The target is a cell wall hydrolase SleB domain-containing protein from Panagrolaimus, possibly a single domain of the full protein. Its site is made largely of loops, with contributions from helices and strands, and the design set against it is a 65-residue minibinder. Every structure here is a prediction, and every outcome is calculated from those predicted interfaces rather than measured.

Target sequence: MPIYDVDDHDLDILRKTVFMEARGESADGQAAVVYVIVTRARLNKSYWGGSKIADVCLKPGQFECWNSSTNIDTQSQEYKNVENIVNDVIFYNEAFKEHDDGSDHYNNPDKEGYREWTNNCDKTKKIGGYQFYKTKPGF

Starting binder: MDIREKYLEVLEKIKNDEKFESIYLGLSDNDIDKLSEAEIKHILLEYAYSGDFSEVLYEVGFLKR

Predicted structure:
């Protein structure tokens, strides 16, 4: 039985989002991004797109990968690797469960620096180039 | 200084500006009457992932130099 309530559209959008956001990251990094998206859906904030995973991913301006036309090679090995990670998290929730830590944000501080919004968050973990964050209560 | 007025001023400044199209769509999609001041402040900061949008936040007085 799936751990999360997702349909085929949710899975398609989630896989593509993680691919575009984290295709060069490790399996742990990709899984951590899946958990950020799922955490946002669970928190069900309208400004993050609500409770449906596809709507979270597609909320304008939240995931930059969707800001332009995309042509994703779903037959590539990189995509298949991401697909397997997403499936593991969504359907089994065992191998990467340590990354289900309430993180709701991430960035690459080496490329972007720390921004003003990071002061509203607690740092949770760093995986490769990605720093992960959990929004503080009251922010 | 009303945070909701600042939000609307931000929207007006970035409206019809191609470099902020996705930010405008995201911000205009929110119903700020249903959000707390803390949530509105956080949302504006979340979109400041580029220096161009941060500059808009300085211009309206949301961020201080």
């Amino acid at each position: 039985m799936p751990i999360y309530d997702v349909d085929d559209h949710d899975l398609d959008i989630l896989r593509k989002t993680v691919f575009m956001e984290a295709r060069g990251e490790s399996a742990d990094g990709q899984a951590a991004v899946v958990y950020v998206i799922v955490t946002r859906a669970r928190l069900n904030k309208s400004y993050w797109g609500g409770s449906k995973i596809a709507d979270v991913c597609l909320k304008p301006g939240q995931f930059e990968c969707w800001n332009s036309s995309t042509n994703i090679d779903t037959q590539s090995q990189e995509y298949k690797n991401v697909e397997n990670i997403v499936n593991d998290v969504i359907f089994y929730n065992e191998a990467f469960k340590e990354h289900d830590d309430g993180s709701d944000h991430y960035n690459n501080p080496d490329k972007e620096g720390y921004r003003e919004w990071t002061n509203n968050c607690d740092k949770t973990k760093k995986i490769g180039g990605y720093q992960f964050y959990k929004t503080k209560p009251g922010f | 200084m009303d945070i909701r007025e600042k939000y609307l001023e931000v929207l007006e400044k970035i409206k019809n500006d191609e470099k902020f199209e996705s930010i405008y769509l995201g911000l205009s999609d929110n119903d700020i009457d249903k959000l707390s001041e803390a949530e509105i402040k956080h949302i504006l900061l979340e979109y400041a992932y580029s220096g161009d949008f941060s500059e808009v936040l300085y211009e309206v007085g949301f961020l201080k130099r």

On the target, the site includes the loop stretches K45 to W48 and K59 to Q62, with N67 nearby, along with H105, R115 to W117, N120, G138 and F139. The binder meets it with helix 2, helix 3 and adjoining loops. Both chains have a tyrosine at position 47, so its owner is specified throughout. All substitutions are in the binder. Each variant is made from and compared with the reference, the best design up to that point.

D2S/S22I/L25E ranks higher than the starting design and becomes the reference. In helix 2, binder S22 hydrogen-bonds to target N67; isoleucine gives that up but packs against both N67 and P60, plausibly a good use of the proline's nonpolar ring. E25 leans on P60 as leucine does, and position 2 stays outside the interface. Elsewhere, binder E39 gains a hydrogen bond to target Y47, while binder Y49 loses its packing on target E64. The benefit belongs to the set as a whole.

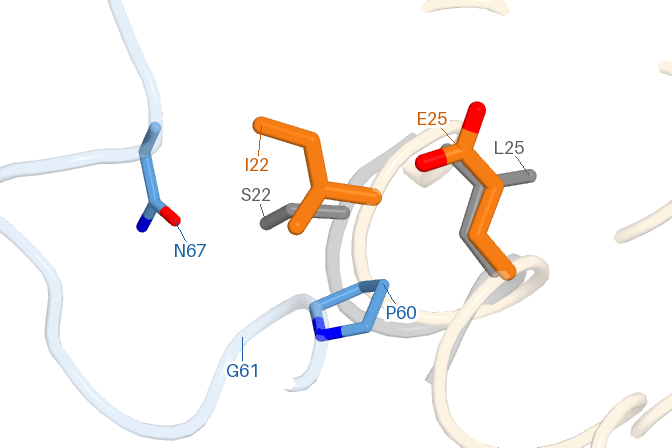
S22I and L25E beside target P60, G61 and N67, with old side chains gray, new ones orange and target residues blue. These views use one predicted model apiece and draw its polar contacts as dashes; the discussion ignores those that don't recur across predictions.

With E46R, the modelled interface deteriorates sharply. Binder E46, in helix 3, hydrogen-bonds to target W48, Q62 and H105, whereas the arginine variant cannot be placed reliably on the target. A carboxylate accepts hydrogen bonds, and a longer, positively charged donor probably cannot satisfy the same partners.

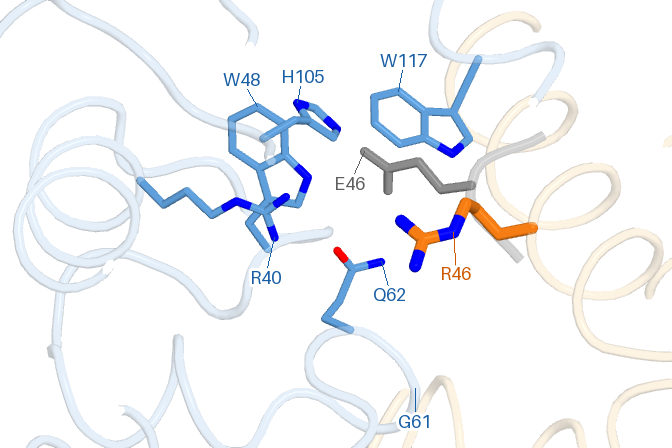
E46R overlaid on the reference pose, among target R40, W48, G61, Q62, H105 and W117.

A38G/I43V/Y49T is expected to be a much stronger binder and takes over as the reference. Position 38 still only grazes target G138 and F139, and valine preserves the packing on target Y47. Binder Y49 brushes target G61, E64, N67 and R115, while threonine brushes only R115. The gains appear at unchanged residues: binder H42 hydrogen-bonds to target H105 and packs on F139, and binder E46 packs on H105. Smaller side chains may let helix 3 settle closer, though no single substitution can be credited.

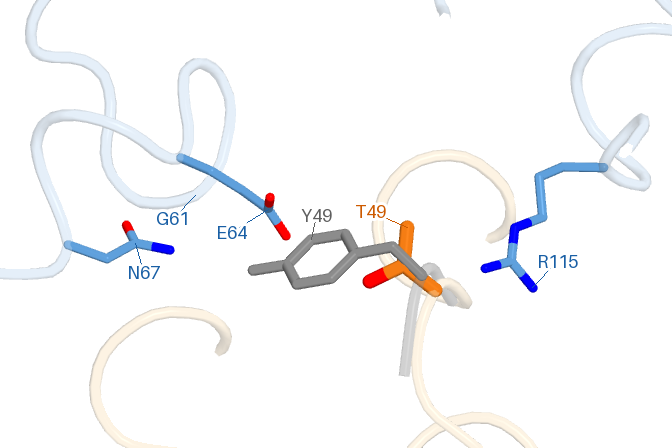
Y49T with target G61, E64, N67 and R115.

Computed binding goes down steeply for I22Q/G26S/E39W, and no dependable pose emerges. In the reference, I22 rests on target P60 and N67, and the G26 backbone hydrogen-bonds to target K59. Binder E39 forms a salt bridge with target K45, hydrogen-bonds to target Y47, and packs against that ring and F139. Tryptophan replaces this charge with bulk, but the added polarity at 22 or the new side chain at 26 could also be responsible.

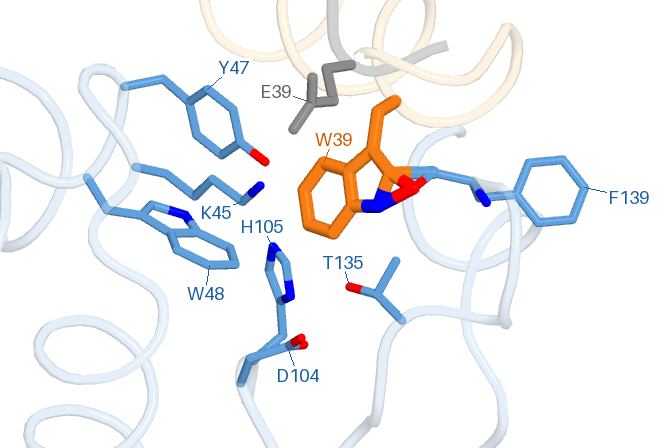
E39W amid target K45, Y47, W48, D104, H105, T135 and F139.

I22M/E39I/V43T ranks far lower, with its position on the target uncertain. Methionine keeps position 22 nonpolar, but isoleucine cannot make the polar contacts of E39, and threonine puts a hydroxyl where V43 meets the ring of target Y47. Their separate costs are unknown.

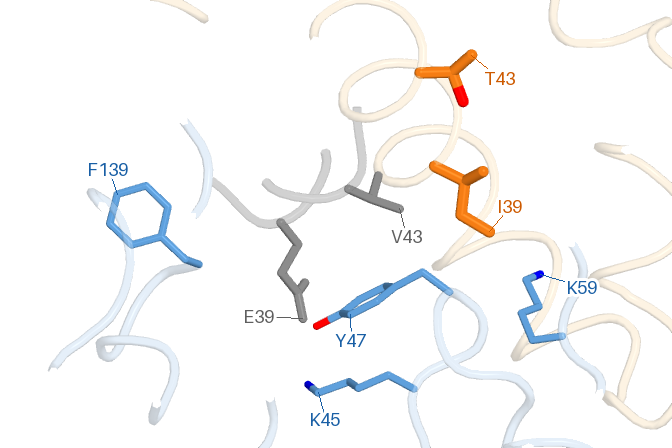
E39I and V43T superimposed on the reference pose, with target K45, Y47, K59 and F139.

V43E alone is computed to be strongly unfavorable. Valine packs against target Y47, and with glutamate the complex has no well-defined arrangement. The likely reason is that a charged group is costly to shield from water against an aromatic ring.

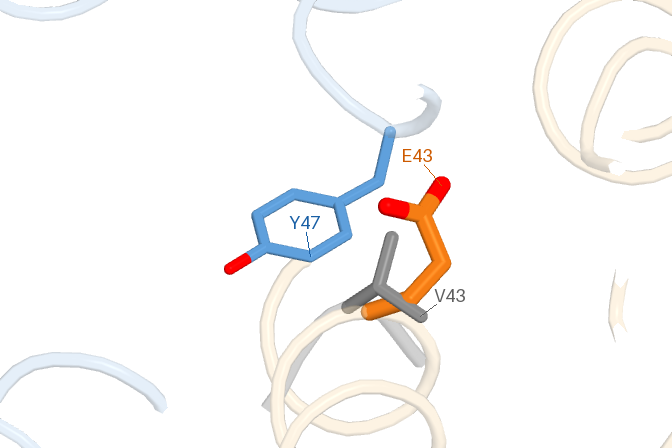
V43E next to target Y47.

E25K/D31E/L45I is expected to be a much weaker binder, and the prediction settles on no trustworthy placement. The variant reverses a charge beside target P60, lengthens a loop residue that skims target S46, and alters the leucine packed on target E116 and W117. Isoleucine branches closer to the backbone and may fit there less well, but it is not tested alone.

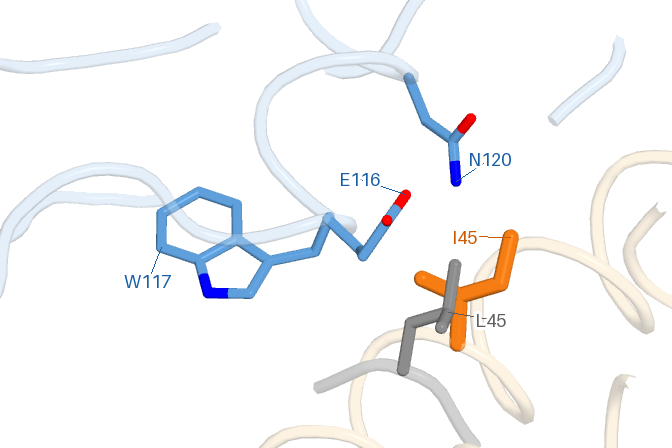
L45I with target E116, W117 and N120.

For E25R/D31E/V43I, the modelled interface again deteriorates severely, leaving the docking unresolved. Isoleucine at 43 already packs on target Y47 in the starting design, so suspicion falls more on the features shared with the previous variant: D31E and a positive charge at 25. That charge might be repelled by target K59, the neighbor of P60, but the two explanations cannot be separated.

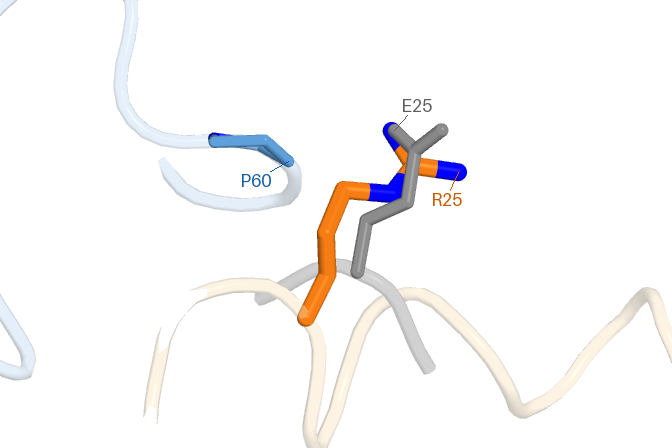
E25R beside target P60.

I22V/Y47S/G51D ranks lower. Valine keeps the contacts with target P60 and N67, and position 51, in helix 4, has no lasting partner before or after. The clear loss is binder Y47, which hydrogen-bonds to target Q62 and the P60 backbone while lying against G61; serine holds none of these contacts. A new salt bridge from binder E46 to target R40 apparently does not compensate.

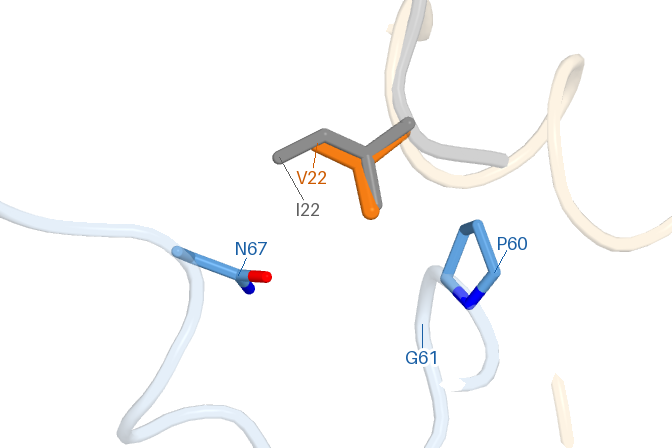
I22V with target P60, G61 and N67.

S36V sends computed binding far down, with no credible pose. Binder S36 sits in the loop before helix 3 and only just reaches target G138, so its contacts do not explain the result. Serine often caps the start of a helix, and losing such a cap is one possibility.

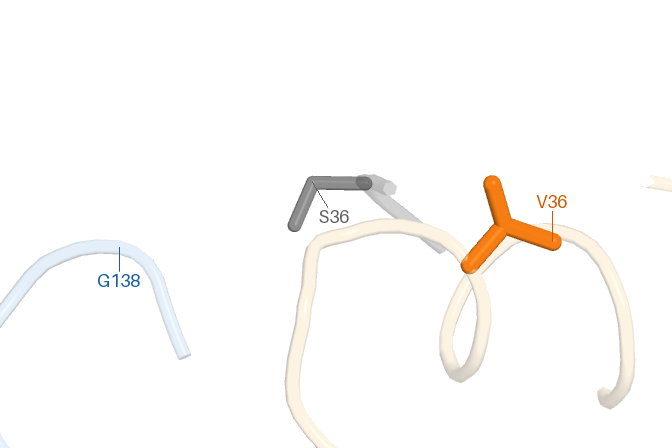
S36V laid over the reference pose, near target G138.

E39D is computed to be highly unfavorable, and the binder's placement becomes unreliable. Aspartate keeps the charge but is a methylene shorter. This suggests that position 39 needs length to reach target K45 and Y47 while lying against F139.

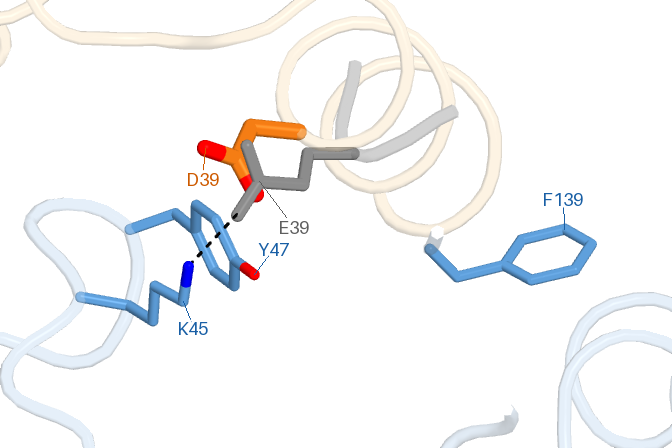
E39D with target K45, Y47 and F139.

With E37D, the modelled interface improves, and this variant is carried forward as the reference. Neither residue makes a persistent contact with the target, so any effect is presumably indirect, perhaps through the start of helix 3.

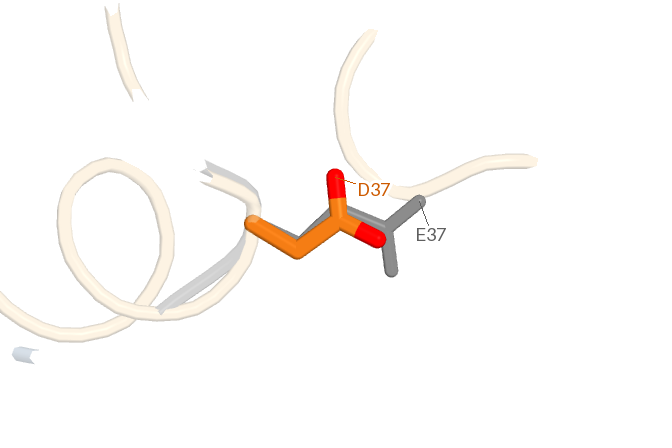
E37D, with no target residue close enough to be drawn.

L35Q/E39Q/Y47R ranks much lower. Q35 keeps the packing on target Y47 and adds a hydrogen bond to target S46. Q39, however, retains only F139, losing target K45 and Y47, and arginine makes just glancing contacts where the binder's tyrosine engages P60, G61 and Q62. Binder H42 shifts its packing from target F139 to T135. New links from binder D29 to target K59 and from binder S36 to the G138 backbone do not appear to offset these losses.

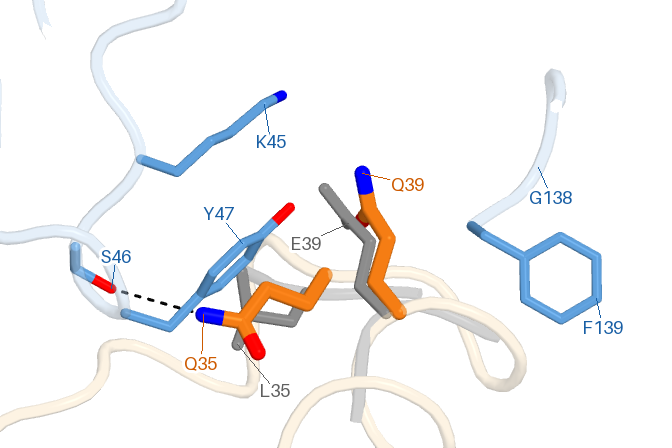
E39Q and L35Q with target K45, S46, Y47, G138 and F139.

E25V/E46L/Y47W is expected to bind far more weakly. Valine still touches target P60, but leucine trades the hydrogen bonds of E46 for packing on target W117, and tryptophan covers G61 without the tyrosine's bonds to P60 and Q62. Binder H42 also loses its hydrogen bond to target H105, although the D29 salt bridge to target K59 appears. Nonpolar contact seems a poor replacement for this polar network.

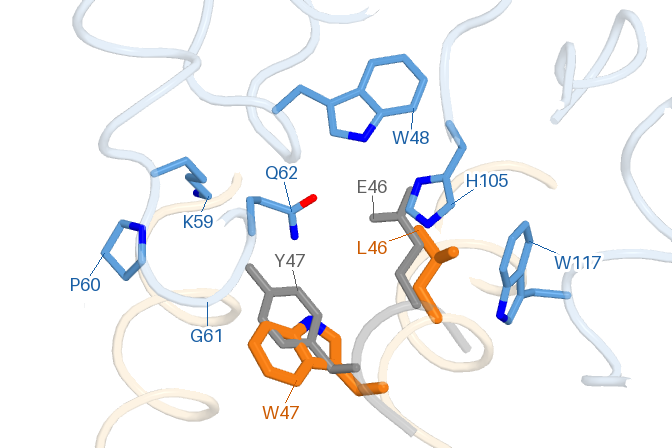
E46L and Y47W among target W48, K59, P60, G61, Q62, H105 and W117.

Computed binding goes up with S54I, which becomes the reference. Position 54, in helix 4, has no stable target contact as either residue, but binder T49 now packs against target R115. Isoleucine may steady the binder's fold near that loop, an inference the contacts cannot confirm.

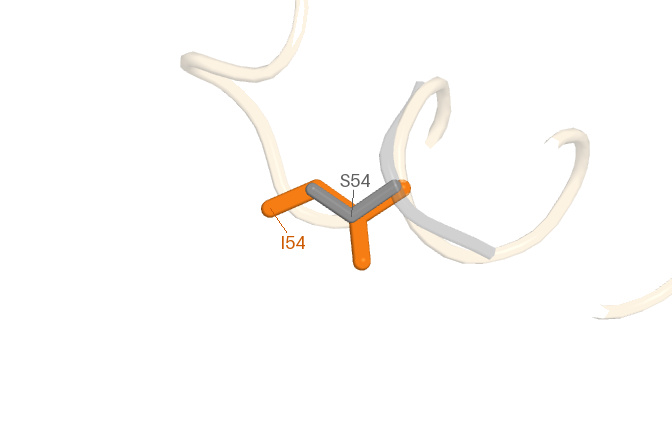
S54I, with no target residue within drawing range.

G38E is computed to be unfavorable. Where glycine only grazes target G138 and F139, glutamate packs on F139, and binder D29 bridges to target K59. The added contacts do not account for the decline; a large, charged side chain may hinder the close approach of helix 3.

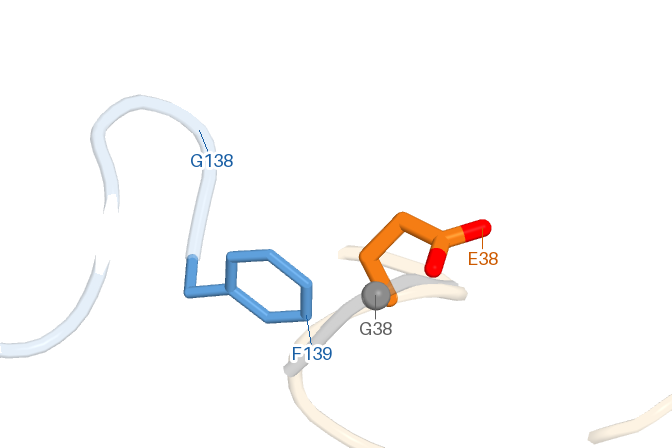
G38E beside target G138 and F139.

Y47S on its own ranks lower. Serine again loses the hold on target P60, G61 and Q62, and binder T49 no longer packs on target R115, while D29 pairs with target K59. This isolates the binder's tyrosine, whose ring probably supplies both a packing surface and the reach its hydroxyl needs.

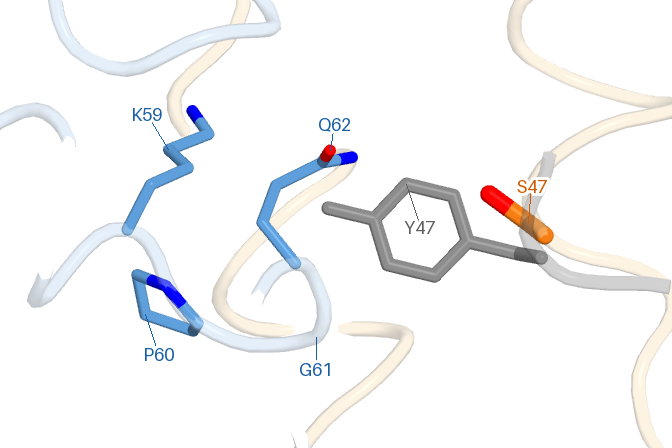
Y47S with target K59, P60, G61 and Q62.

The modelled interface deteriorates with L35A/E39R/L45A. A35 loses contact with target Y47, while A45 still meets target E116 and W117 with less surface to offer. R39 gives up the salt bridge to target K45, yet hydrogen-bonds to target Y47 and the F139 backbone and packs on both residues and W48. A long, flexible side chain can evidently be accommodated at 39, although its own cost here is unknown.

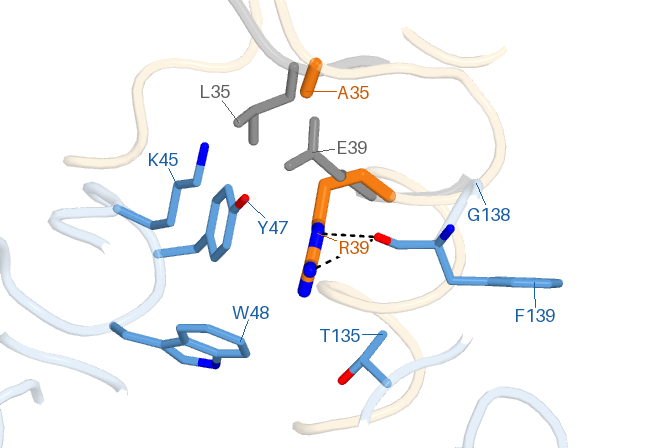
E39R and L35A with target K45, Y47, W48, T135, G138 and F139.

The best design overall is the S54I variant, which carries D2S/S22I/L25E/E37D/A38G/I43V/Y49T/S54I relative to the start. It ranks far higher than the starting design, and its interface is predicted with confidence.

Final binder: MSIREKYLEVLEKIKNDEKFEIIYEGLSDNDIDKLSDGEIKHVLLEYATSGDFIEVLYEVGFLKR

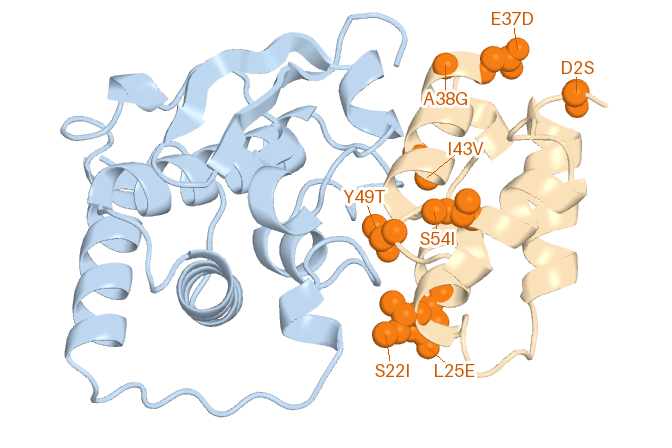
The whole final complex, with the target pale blue, the binder pale orange and side chains that differ from the start as orange spheres.

The predictions favor a binder whose helix 3 carries the interface with well-matched polar side chains. They favor glutamate at 46 for target W48, Q62 and H105, glutamate at 39 for target K45 and Y47, and tyrosine at 47 for target P60 to Q62. Binder H42, never substituted, bonds to target H105 and N120. Around this core, the preferred design places nonpolar L35 and V43 against target Y47, L45 against W117 and I22 against P60, while binder G26 and N30 hold target K59 and the D31 backbone holds target S46. Small residues at 38 and 49 belong to the same preferred arrangement, and D37 and I54 help in the models without steady target contact.

The clearest things to avoid are arginine at 46, a shortened acid at 39, glutamate at 43 or 38, valine at 36 and serine at 47. A positive charge at 25 and D31E are suspect only in combination. Extra contacts at the edge of the site do not make up for disturbing the core in these predictions.